# Tuning a minibinder against a putative pre-16S rRNA nuclease

The target is a putative pre-16S rRNA nuclease from Actinoplanes.

Target sequence: MSAWSRGRRLAVDVGKVRVGVAISDPDGILATPLVTVARDMGAAPDVVPRDIAELVRLVGEHEVVQIVVGLPVRLNGREGDAAIDIRAYAGRLEHAVGQVPIVLADERMSTVVATRRLAERGVRGKRQRAVVDQAAAVEILQSWLDAQRRQTR

Starting binder sequence: NVDAIKEIFRKQVKRRLKIMEETGMSVEDAEENLEGYMKMLKQLRDALLEEIEDDEEDDEEKLDKLNEFFNKMIDDLKKVMKVIEKEDEEED

A model of the two together, with the target as the first chain:
């Protein structure tokens, strides 16, 4: 049985143009919204994108011990184009952060799916969208934290 | 699609209140969490109010109902914080 180590966890909801970010307390009880980061779609292949650089900075600033990346999986268990993009993003983030472990979290839970769909289609304003992105990241992290506690009991 | 947004955040707040009541979070961790989450709720409230004022000019009933919705959630979060603070004082 694995032991739960103390330290903050950080979760990301990777969208097409924005990344919603949530962070936990050091005991991994509650997820809290942190920020929404714009994706850097213009970086040269050998340059660290600005969004990745910002995530690296946040990981250092908050002494993050684990990163959770939400992975959309269709209800039939198959992965689409969004999951391919997110796996590639996670790979770039893993390379940039070094020794902080990255975990992909299955988003088939209805709350995460509903929140993400609202962010993609139903929210009119950029400010509203940024907040909904953070809420989606909170749902990803909170569901993952709750599942970890159930597994260690 | 204000109603969908309200439902998402109502459910999320309800989950947070339950976790805060059922766990032994330190006062300091609970305050940090509360401050961060309330900041997000206030940002959302302000964005939605501004959009209604721009699109539906002077719909005071709709503005009042939206404010009441957010204030209720914020007040519920503050009430749980006061419970946590009282429990900490009683154990001293």
């Amino acid at each position: 049985m694995s032991a739960w180590s103390r330290g903050r966890r950080l979760a990301v909801d990777v969208g097409k143009v924005r990344v919603g970010v949530a962070i936990s307390d050091p005991d991994g009880i509650l997820a809290t919204p942190l920020v929404t980061v714009a994706r850097d779609m213009g970086a040269a292949p050998d340059v660290v994108p600005r969004d990745i650089a910002e995530l690296v900075r946040l990981v250092g600033e908050h002494e993050v011990v684990q990163i959770v990346v939400g992975l959309p999986v269709r209800l039939n268990g198959r992965e689409g184009d969004a999951a391919i993009d997110i796996r590639a993003y996670a790979g770039r983030l893993e390379h940039a952060v070094g020794q902080v472990p990255i975990v992909l979290a299955d988003e088939r839970m209805s709350t995460v799916v509903a929140t993400r769909r609202l962010a993609e289609r139903g929210v009119r304003g950029k400010r509203q969208r940024a907040v909904v992105d953070q809420a989606a990241a909170v749902e990803i992290l909170q569901s993952w934290l709750d599942a970890q506690r159930r597994q260690t009991r | 699609n204000v109603d969908a947004i309200k439902e998402i955040f109502r459910k999320q707040v309800k989950r947070r209140l339950k976790i805060m009541e059922e766990t032994g979070m330190s006062v300091e961790d609970a305050e940090e969490n509360l401050e961060g989450y309330m900041k997000m709720l206030k940002q959302l409230r302000d964005a939605l109010l501004e959009e209604i004022e721009d699109d539906e000019e002077d719909d005071e009933e709709k503005l009042d109902k939206l404010n009441e919705f957010f204030n209720k959630m914020i007040d519920d979060l503050k009430k749980v914080m006061k419970v946590i603070e009282k429990e900490d004082e009683e154990e001293d």

All structures here are predicted, and the effect of each mutation is inferred from those predictions rather than measured.

## Round 1: p.Arg16Ile

Arg16, in the binder's first helix, rests against target Leu30 and hydrogen-bonds to the backbone of target Ala31. What happens when it becomes isoleucine?

The mutation is predicted to destabilize the complex greatly, so the starting sequence remains the working design. Ile16 still meets Leu30, but the hydrogen bond disappears, and binder Ile19 and Met20 lose some packing. Arginine probably suits this spot because it offers both a greasy stem and a polar tip.

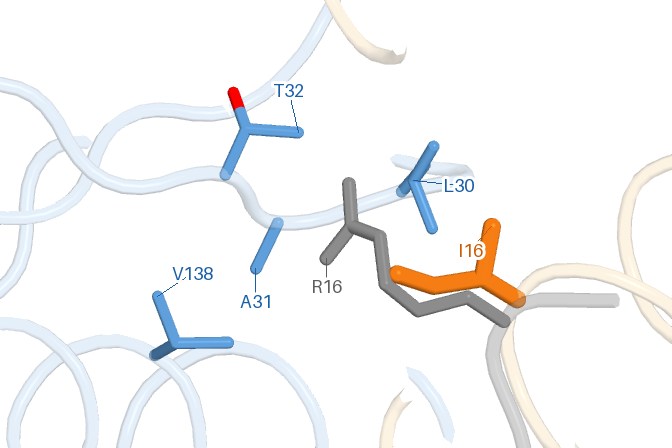
Close-up of p.Arg16Ile, with the old side chain gray, the new one orange, and target Leu30, Ala31, Thr32 and Val138 blue. Throughout, dashed lines are the polar contacts of just the one model drawn; some don't hold up in repeat predictions, and the text doesn't count them.

## Round 2: p.Arg15Met

Next door, binder Arg15 forms salt bridges with target Glu139 and Asp146 and leans on Gln142. How does methionine fare here?

It is expected to hurt badly and is dropped. Met15 keeps the Gln142 contact, but a neutral side chain cannot form salt bridges. This acidic patch seems to want a positive partner.

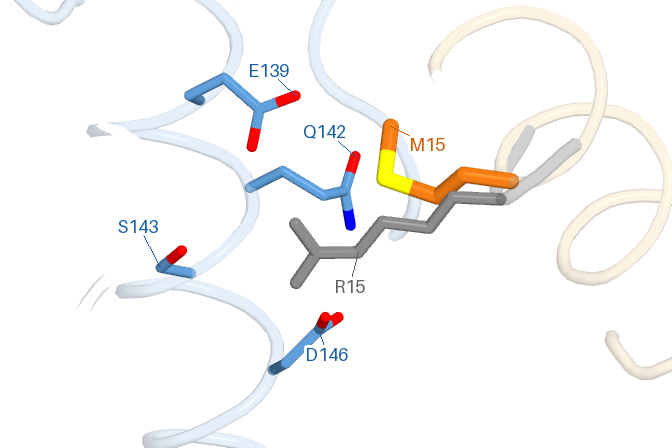
The p.Arg15Met site beside target Glu139, Gln142, Ser143 and Asp146.

## Round 3: p.Ile5Ala

Early in the first helix, binder Ile5 nestles against target Leu118 and Val123. What does alanine do in its place?

Alanine is predicted to destabilize the complex, so Ile5 stays. Ala5 reaches Leu118 but not Val123, and other contacts shift, with binder Gln12 losing its hydrogen bond to the target backbone. The larger side chain likely helps seat the helix on this hydrophobic patch.

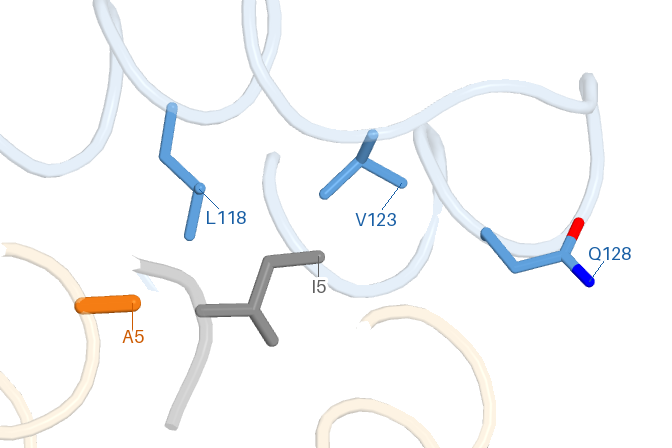
A view of p.Ile5Ala with target Leu118, Val123 and Gln128.

## Round 4: p.Ile19Tyr

Farther along that helix, binder Ile19 touches target Leu30 and Gln142. Does tyrosine help or hurt?

It is expected to hurt a great deal and is not kept. Tyr19 retains Leu30 and hydrogen-bonds to target Asp146, but leaves Gln142, while binder Ile5, Gln12 and Ala47 lose contacts. Making room for the ring may cost more than the new bond returns.

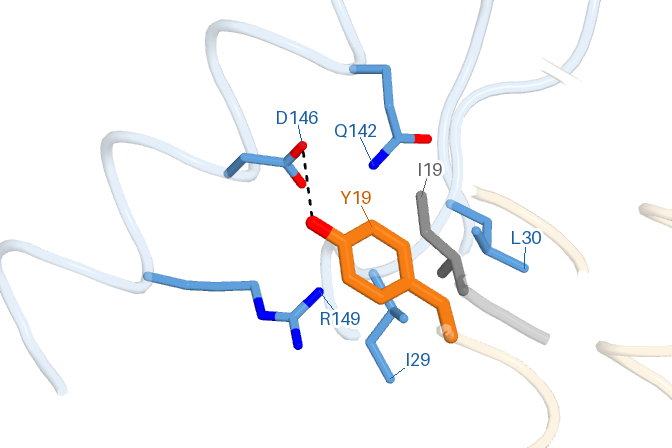
The p.Ile19Tyr site among target Ile29, Leu30, Gln142, Asp146 and Arg149.

## Round 5: p.Leu48Met

In the binder's second helix, Leu48 lies against target Gln128. What follows from a swap to methionine?

The swap is predicted to stabilize the complex, and Met48 joins the working design. Its partner is still Gln128, so the contacts alone do not explain the gain. Perhaps an unbranched, flexible chain settles against the glutamine more easily.

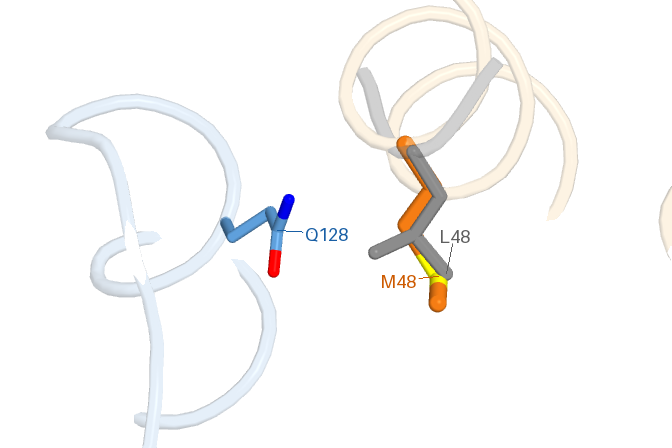
Close-up of p.Leu48Met next to target Gln128.

## Round 6: p.Arg15Phe

Binder Arg15 lies along target Gln142 and pairs with Glu139 and Asp146. How does the complex respond to phenylalanine there?

Strong destabilization is predicted, and arginine stays. The binder's placement is too uncertain to say what Phe15 touches. As with methionine, losing the positive charge is a plausible cause.

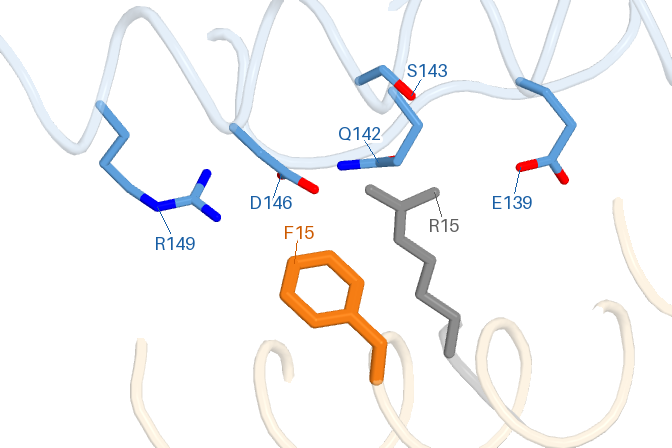
A view of p.Arg15Phe with target Glu139, Gln142, Ser143, Asp146 and Arg149.

## Round 7: p.Met48His

The working design's Met48 sits against target Gln128. What if it becomes histidine?

This is expected to hurt severely, so methionine remains. His48 only grazes Gln128, although binder Glu51 gains a hydrogen bond to that residue. A short, polar ring probably cannot follow the surface as methionine does.

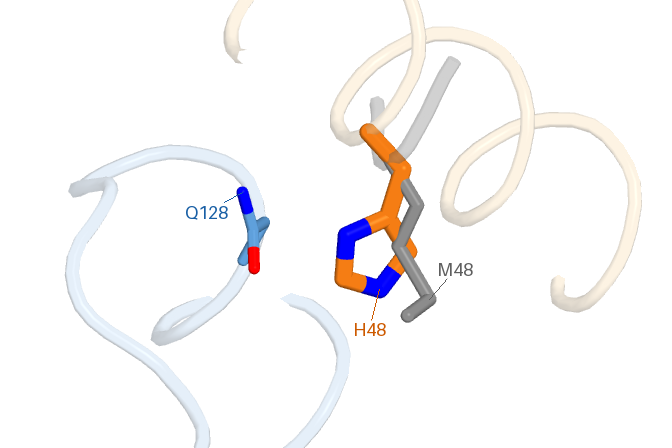
The p.Met48His site beside target Gln128.

## Round 8: p.Glu50Leu

Glu50, in the binder's second helix, forms a salt bridge with target Arg127. What is the effect of leucine here?

Leucine is predicted to destabilize the complex sharply and is discarded. Leu50 does lie against Arg127, but nonpolar contact apparently cannot replace the charge pairing.

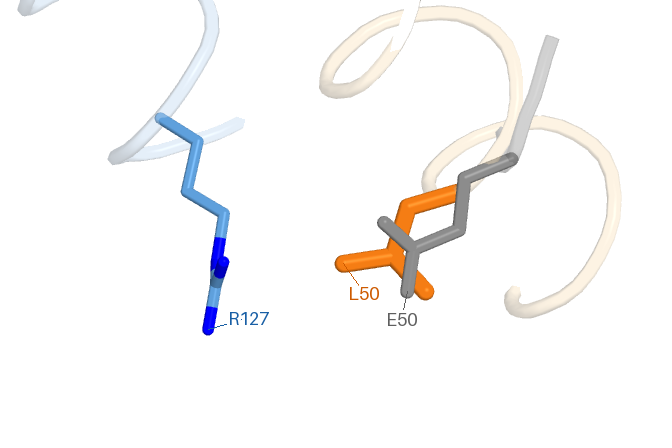
Close-up of p.Glu50Leu with target Arg127.

## Round 9: p.Met40Leu

Earlier in the same helix, binder Met40 contacts target Pro33 and Val131. How does leucine compare?

The mutation is expected to hurt, and Met40 is retained. Leu40 keeps both partners and adds target Gln134, so no lost contact accounts for the result. Its branched shape may simply fit less comfortably.

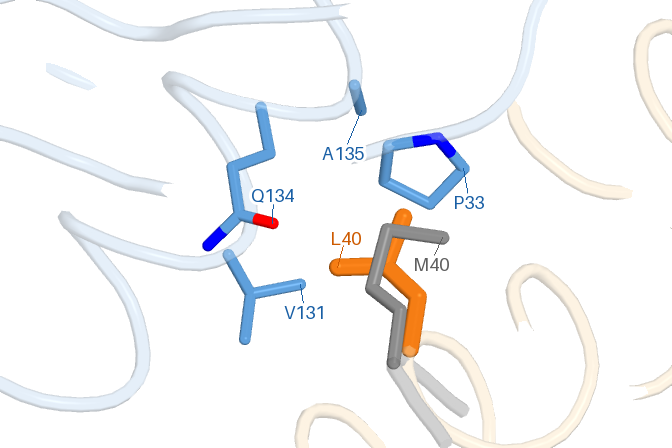
The p.Met40Leu site among target Pro33, Val131, Gln134 and Ala135.

## Round 10: p.Gln12Val

Gln12, in the binder's first helix, fits against target Ala135, Val138 and Glu139, hydrogen-bonding to Glu139 and the Ala135 backbone. What does valine change?

Valine is predicted to destabilize the complex greatly and is set aside. Val12 merely brushes Ala135 and Glu139, and the hydrogen bonds are gone. Glutamine's reach and amide tip both seem useful, though this mutation cannot separate them.

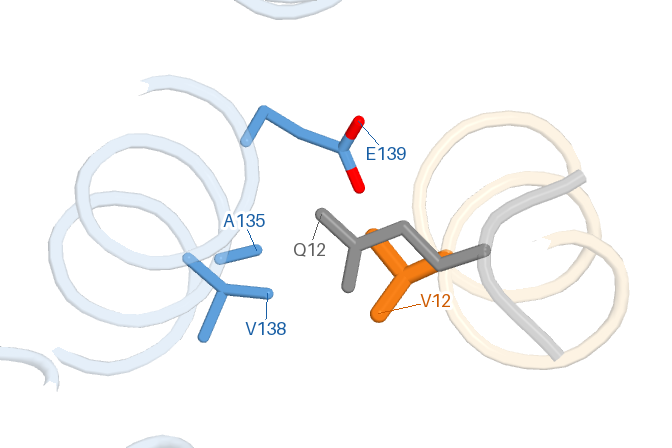
A view of p.Gln12Val with target Ala135, Val138 and Glu139.

## Round 11: p.Lys18Arg

Binder Lys18, also in the first helix, has no consistent partner on the target. What happens with arginine?

Predicted stability is about the same, and the working design keeps lysine. Arg18 finds no lasting partner either, and preserving the charge at such a position probably disturbs little. Binder Phe9 loses touch with target Val131 at no evident cost.

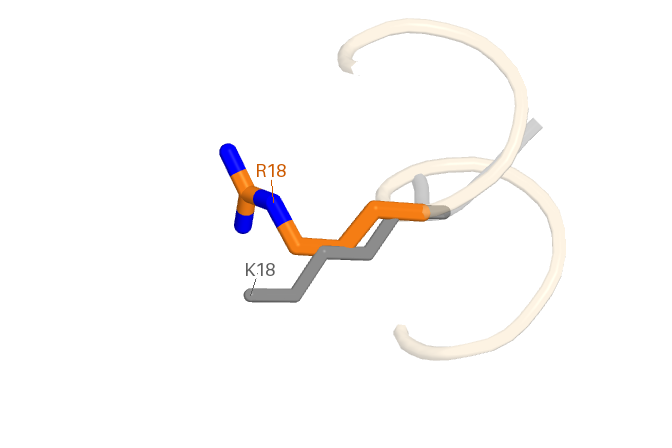
Close-up of p.Lys18Arg, with no target residue near enough to draw.

## Round 12: p.Ile19Tyr

With Met48 in the working design, binder Ile19 still touches target Leu30 and Gln142. How does tyrosine fare in this background?

Again it is expected to hurt badly, and Ile19 stays. This time Tyr19 keeps both partners and hydrogen-bonds to target Asp146, while binder Arg15 loses its salt bridge to that aspartate. The details differ from round 4, but both results suggest that the bulky ring disrupts other contacts.

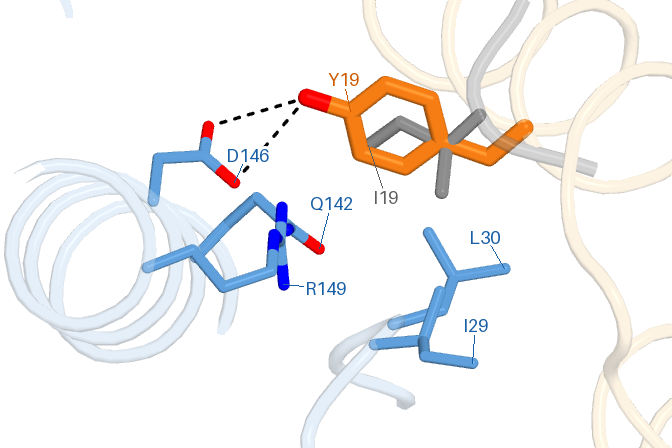
A view of p.Ile19Tyr with target Ile29, Leu30, Gln142, Asp146 and Arg149.

## Round 13: p.Met48Tyr

Binder Met48 has target Gln128 as its packing partner. What comes of putting tyrosine there?

The prediction is a strongly destabilized complex, so the mutation is dropped. Tyr48 contacts Gln128 and hydrogen-bonds to the backbone of target Gly122, while contacts elsewhere rearrange. As with histidine, a rigid ring may fit poorly, even when it gains a hydrogen bond.

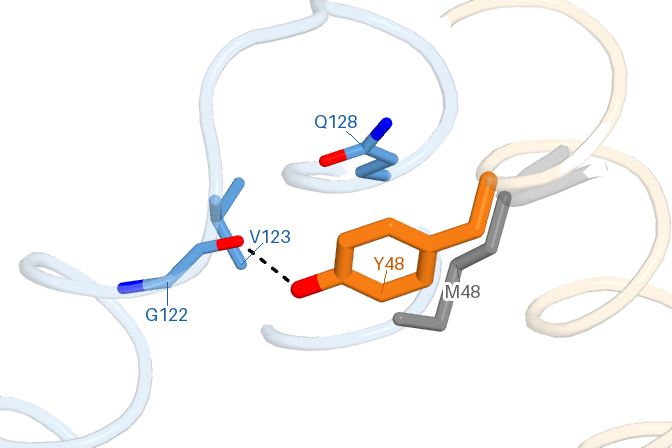
The p.Met48Tyr site beside target Gly122, Val123 and Gln128.

## Round 14: p.Tyr37Thr

In the second helix, binder Tyr37 rests on target Pro33. Which way does threonine move the prediction?

Threonine is expected to hurt a great deal and is not adopted. Thr37 makes no persistent contact with the target. Aromatic rings often pack well against proline, and threonine is probably too short to do that job.

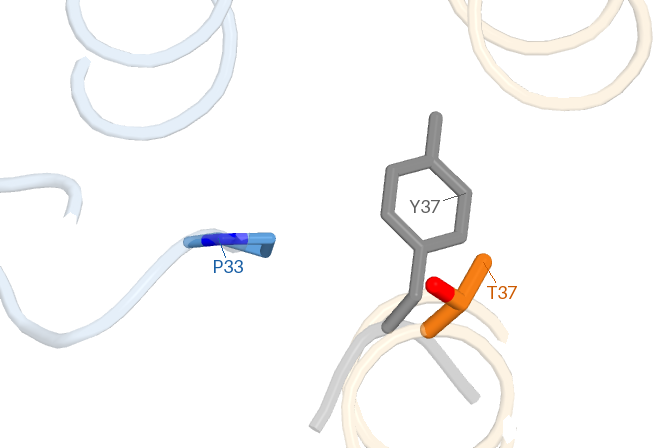
Close-up of p.Tyr37Thr with target Pro33.

## Round 15: p.Phe9Tyr

Phe9, in the binder's first helix, meets target Val131 and Ala135. What does adding a hydroxyl to make tyrosine do?

It is predicted to destabilize the complex severely, so Phe9 stays. Tyr9 keeps Ala135 but leaves Val131, and binder Gln12, Arg16 and Asn33 lose or exchange contacts. Since losing Val131 costs little in round 11, the likelier problem is fitting a polar hydroxyl into nonpolar surroundings.

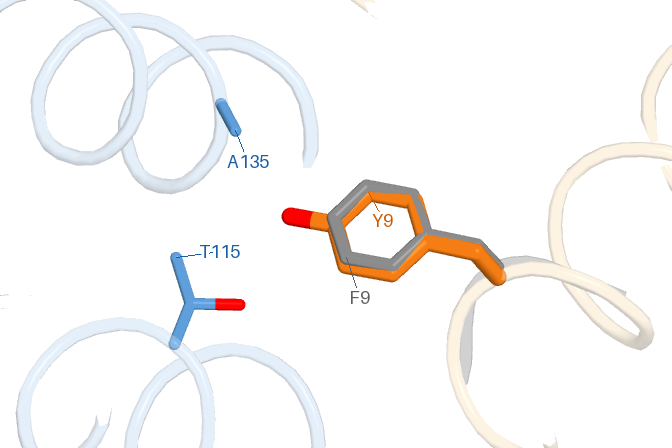
A view of p.Phe9Tyr near target Thr115 and Ala135, with the old binder laid onto the new pose.

## Round 16: p.Leu44Met

Binder Leu44, a helical turn before Met48, touches target Gln128 and Val131. How does methionine do here?

It is expected to help, and Met44 enters the working design alongside Met48. It keeps the same partners, while binder Met40 gains contacts with target Gln134 and Ala135. Meanwhile binder Phe9 leaves Ala135, and binder Arg15 loses its salt bridge with target Glu139. The flexible chain may let the second helix settle well enough to outweigh those losses.

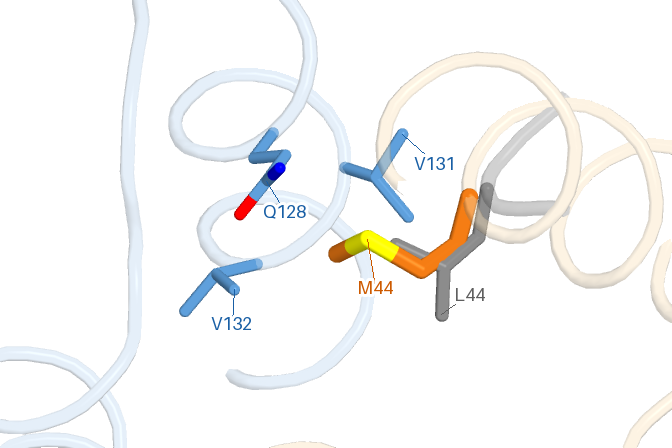
The p.Leu44Met site among target Gln128, Val131 and Val132.

## Round 17: p.Met48Phe

With Met44 beside it, binder Met48 still leans on target Gln128. What is the result of switching it to phenylalanine?

The switch is predicted to destabilize the complex greatly, and Met48 remains. Phe48 keeps the Gln128 contact, and binder Arg15 even regains its salt bridge with target Glu139, so the contacts offer little explanation. Together with histidine and tyrosine, this nonpolar ring suggests that shape matters here more than polarity.

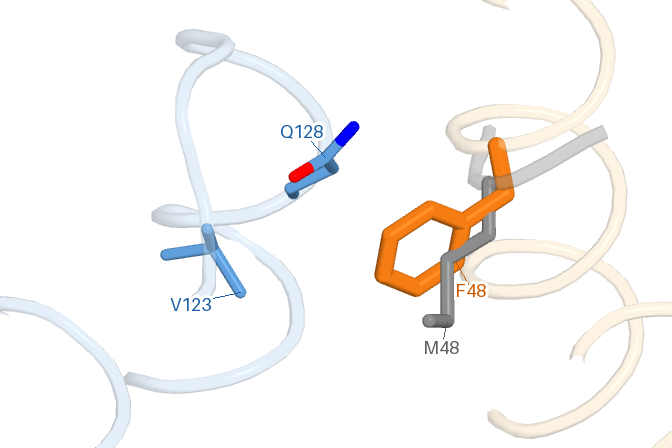
Close-up of p.Met48Phe with target Val123 and Gln128.

## The design with p.Leu44Met and p.Leu48Met

The best design carries p.Leu44Met and p.Leu48Met. It is predicted to form a far more stable complex than the starting binder, and its interface is modelled with confidence.

Final binder sequence: NVDAIKEIFRKQVKRRLKIMEETGMSVEDAEENLEGYMKMLKQMRDAMLEEIEDDEEDDEEKLDKLNEFFNKMIDDLKKVMKVIEKEDEEED

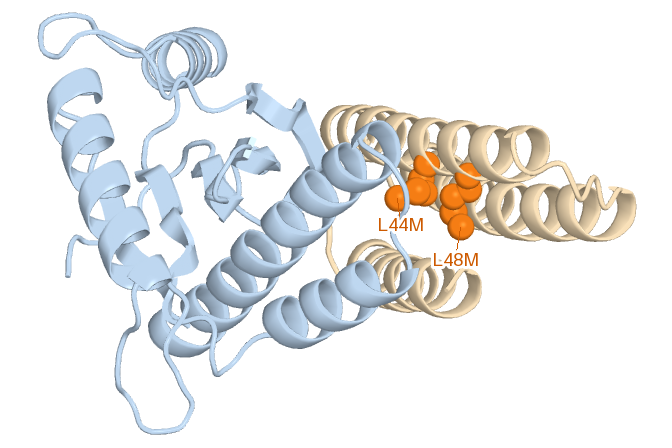
The whole final complex, with the target pale blue, the binder pale orange, and the side chains changed by p.Leu44Met and p.Leu48Met as orange spheres.

## What does this target want from a binder?

Along the binder's first helix, the predictions favor hydrophobic side chains at Ile5, Phe9 and Ile19, interspersed with long polar ones. Binder Gln12 and Arg16 hydrogen-bond to the target backbone at Ala135 and Ala31 respectively, and binder Arg15 supplies a positive charge for target Asp146.

Along the second helix, they favor an aromatic Tyr37 against target Pro33 and an acidic Glu50 opposite target Arg127. Between these, flexible methionines at binder positions 40, 44 and 48 cover the target surface around Gln128 and Val131, and each is predicted to do better than leucine.

The predictions argue against rings at binder position 48, tyrosine at 9 or 19, shortening Ile5 or Tyr37, and replacing the polar side chains at 12, 15, 16 or 50 with nonpolar ones. They also show that an added contact or hydrogen bond need not help, probably because the side chain making it must first fit the space.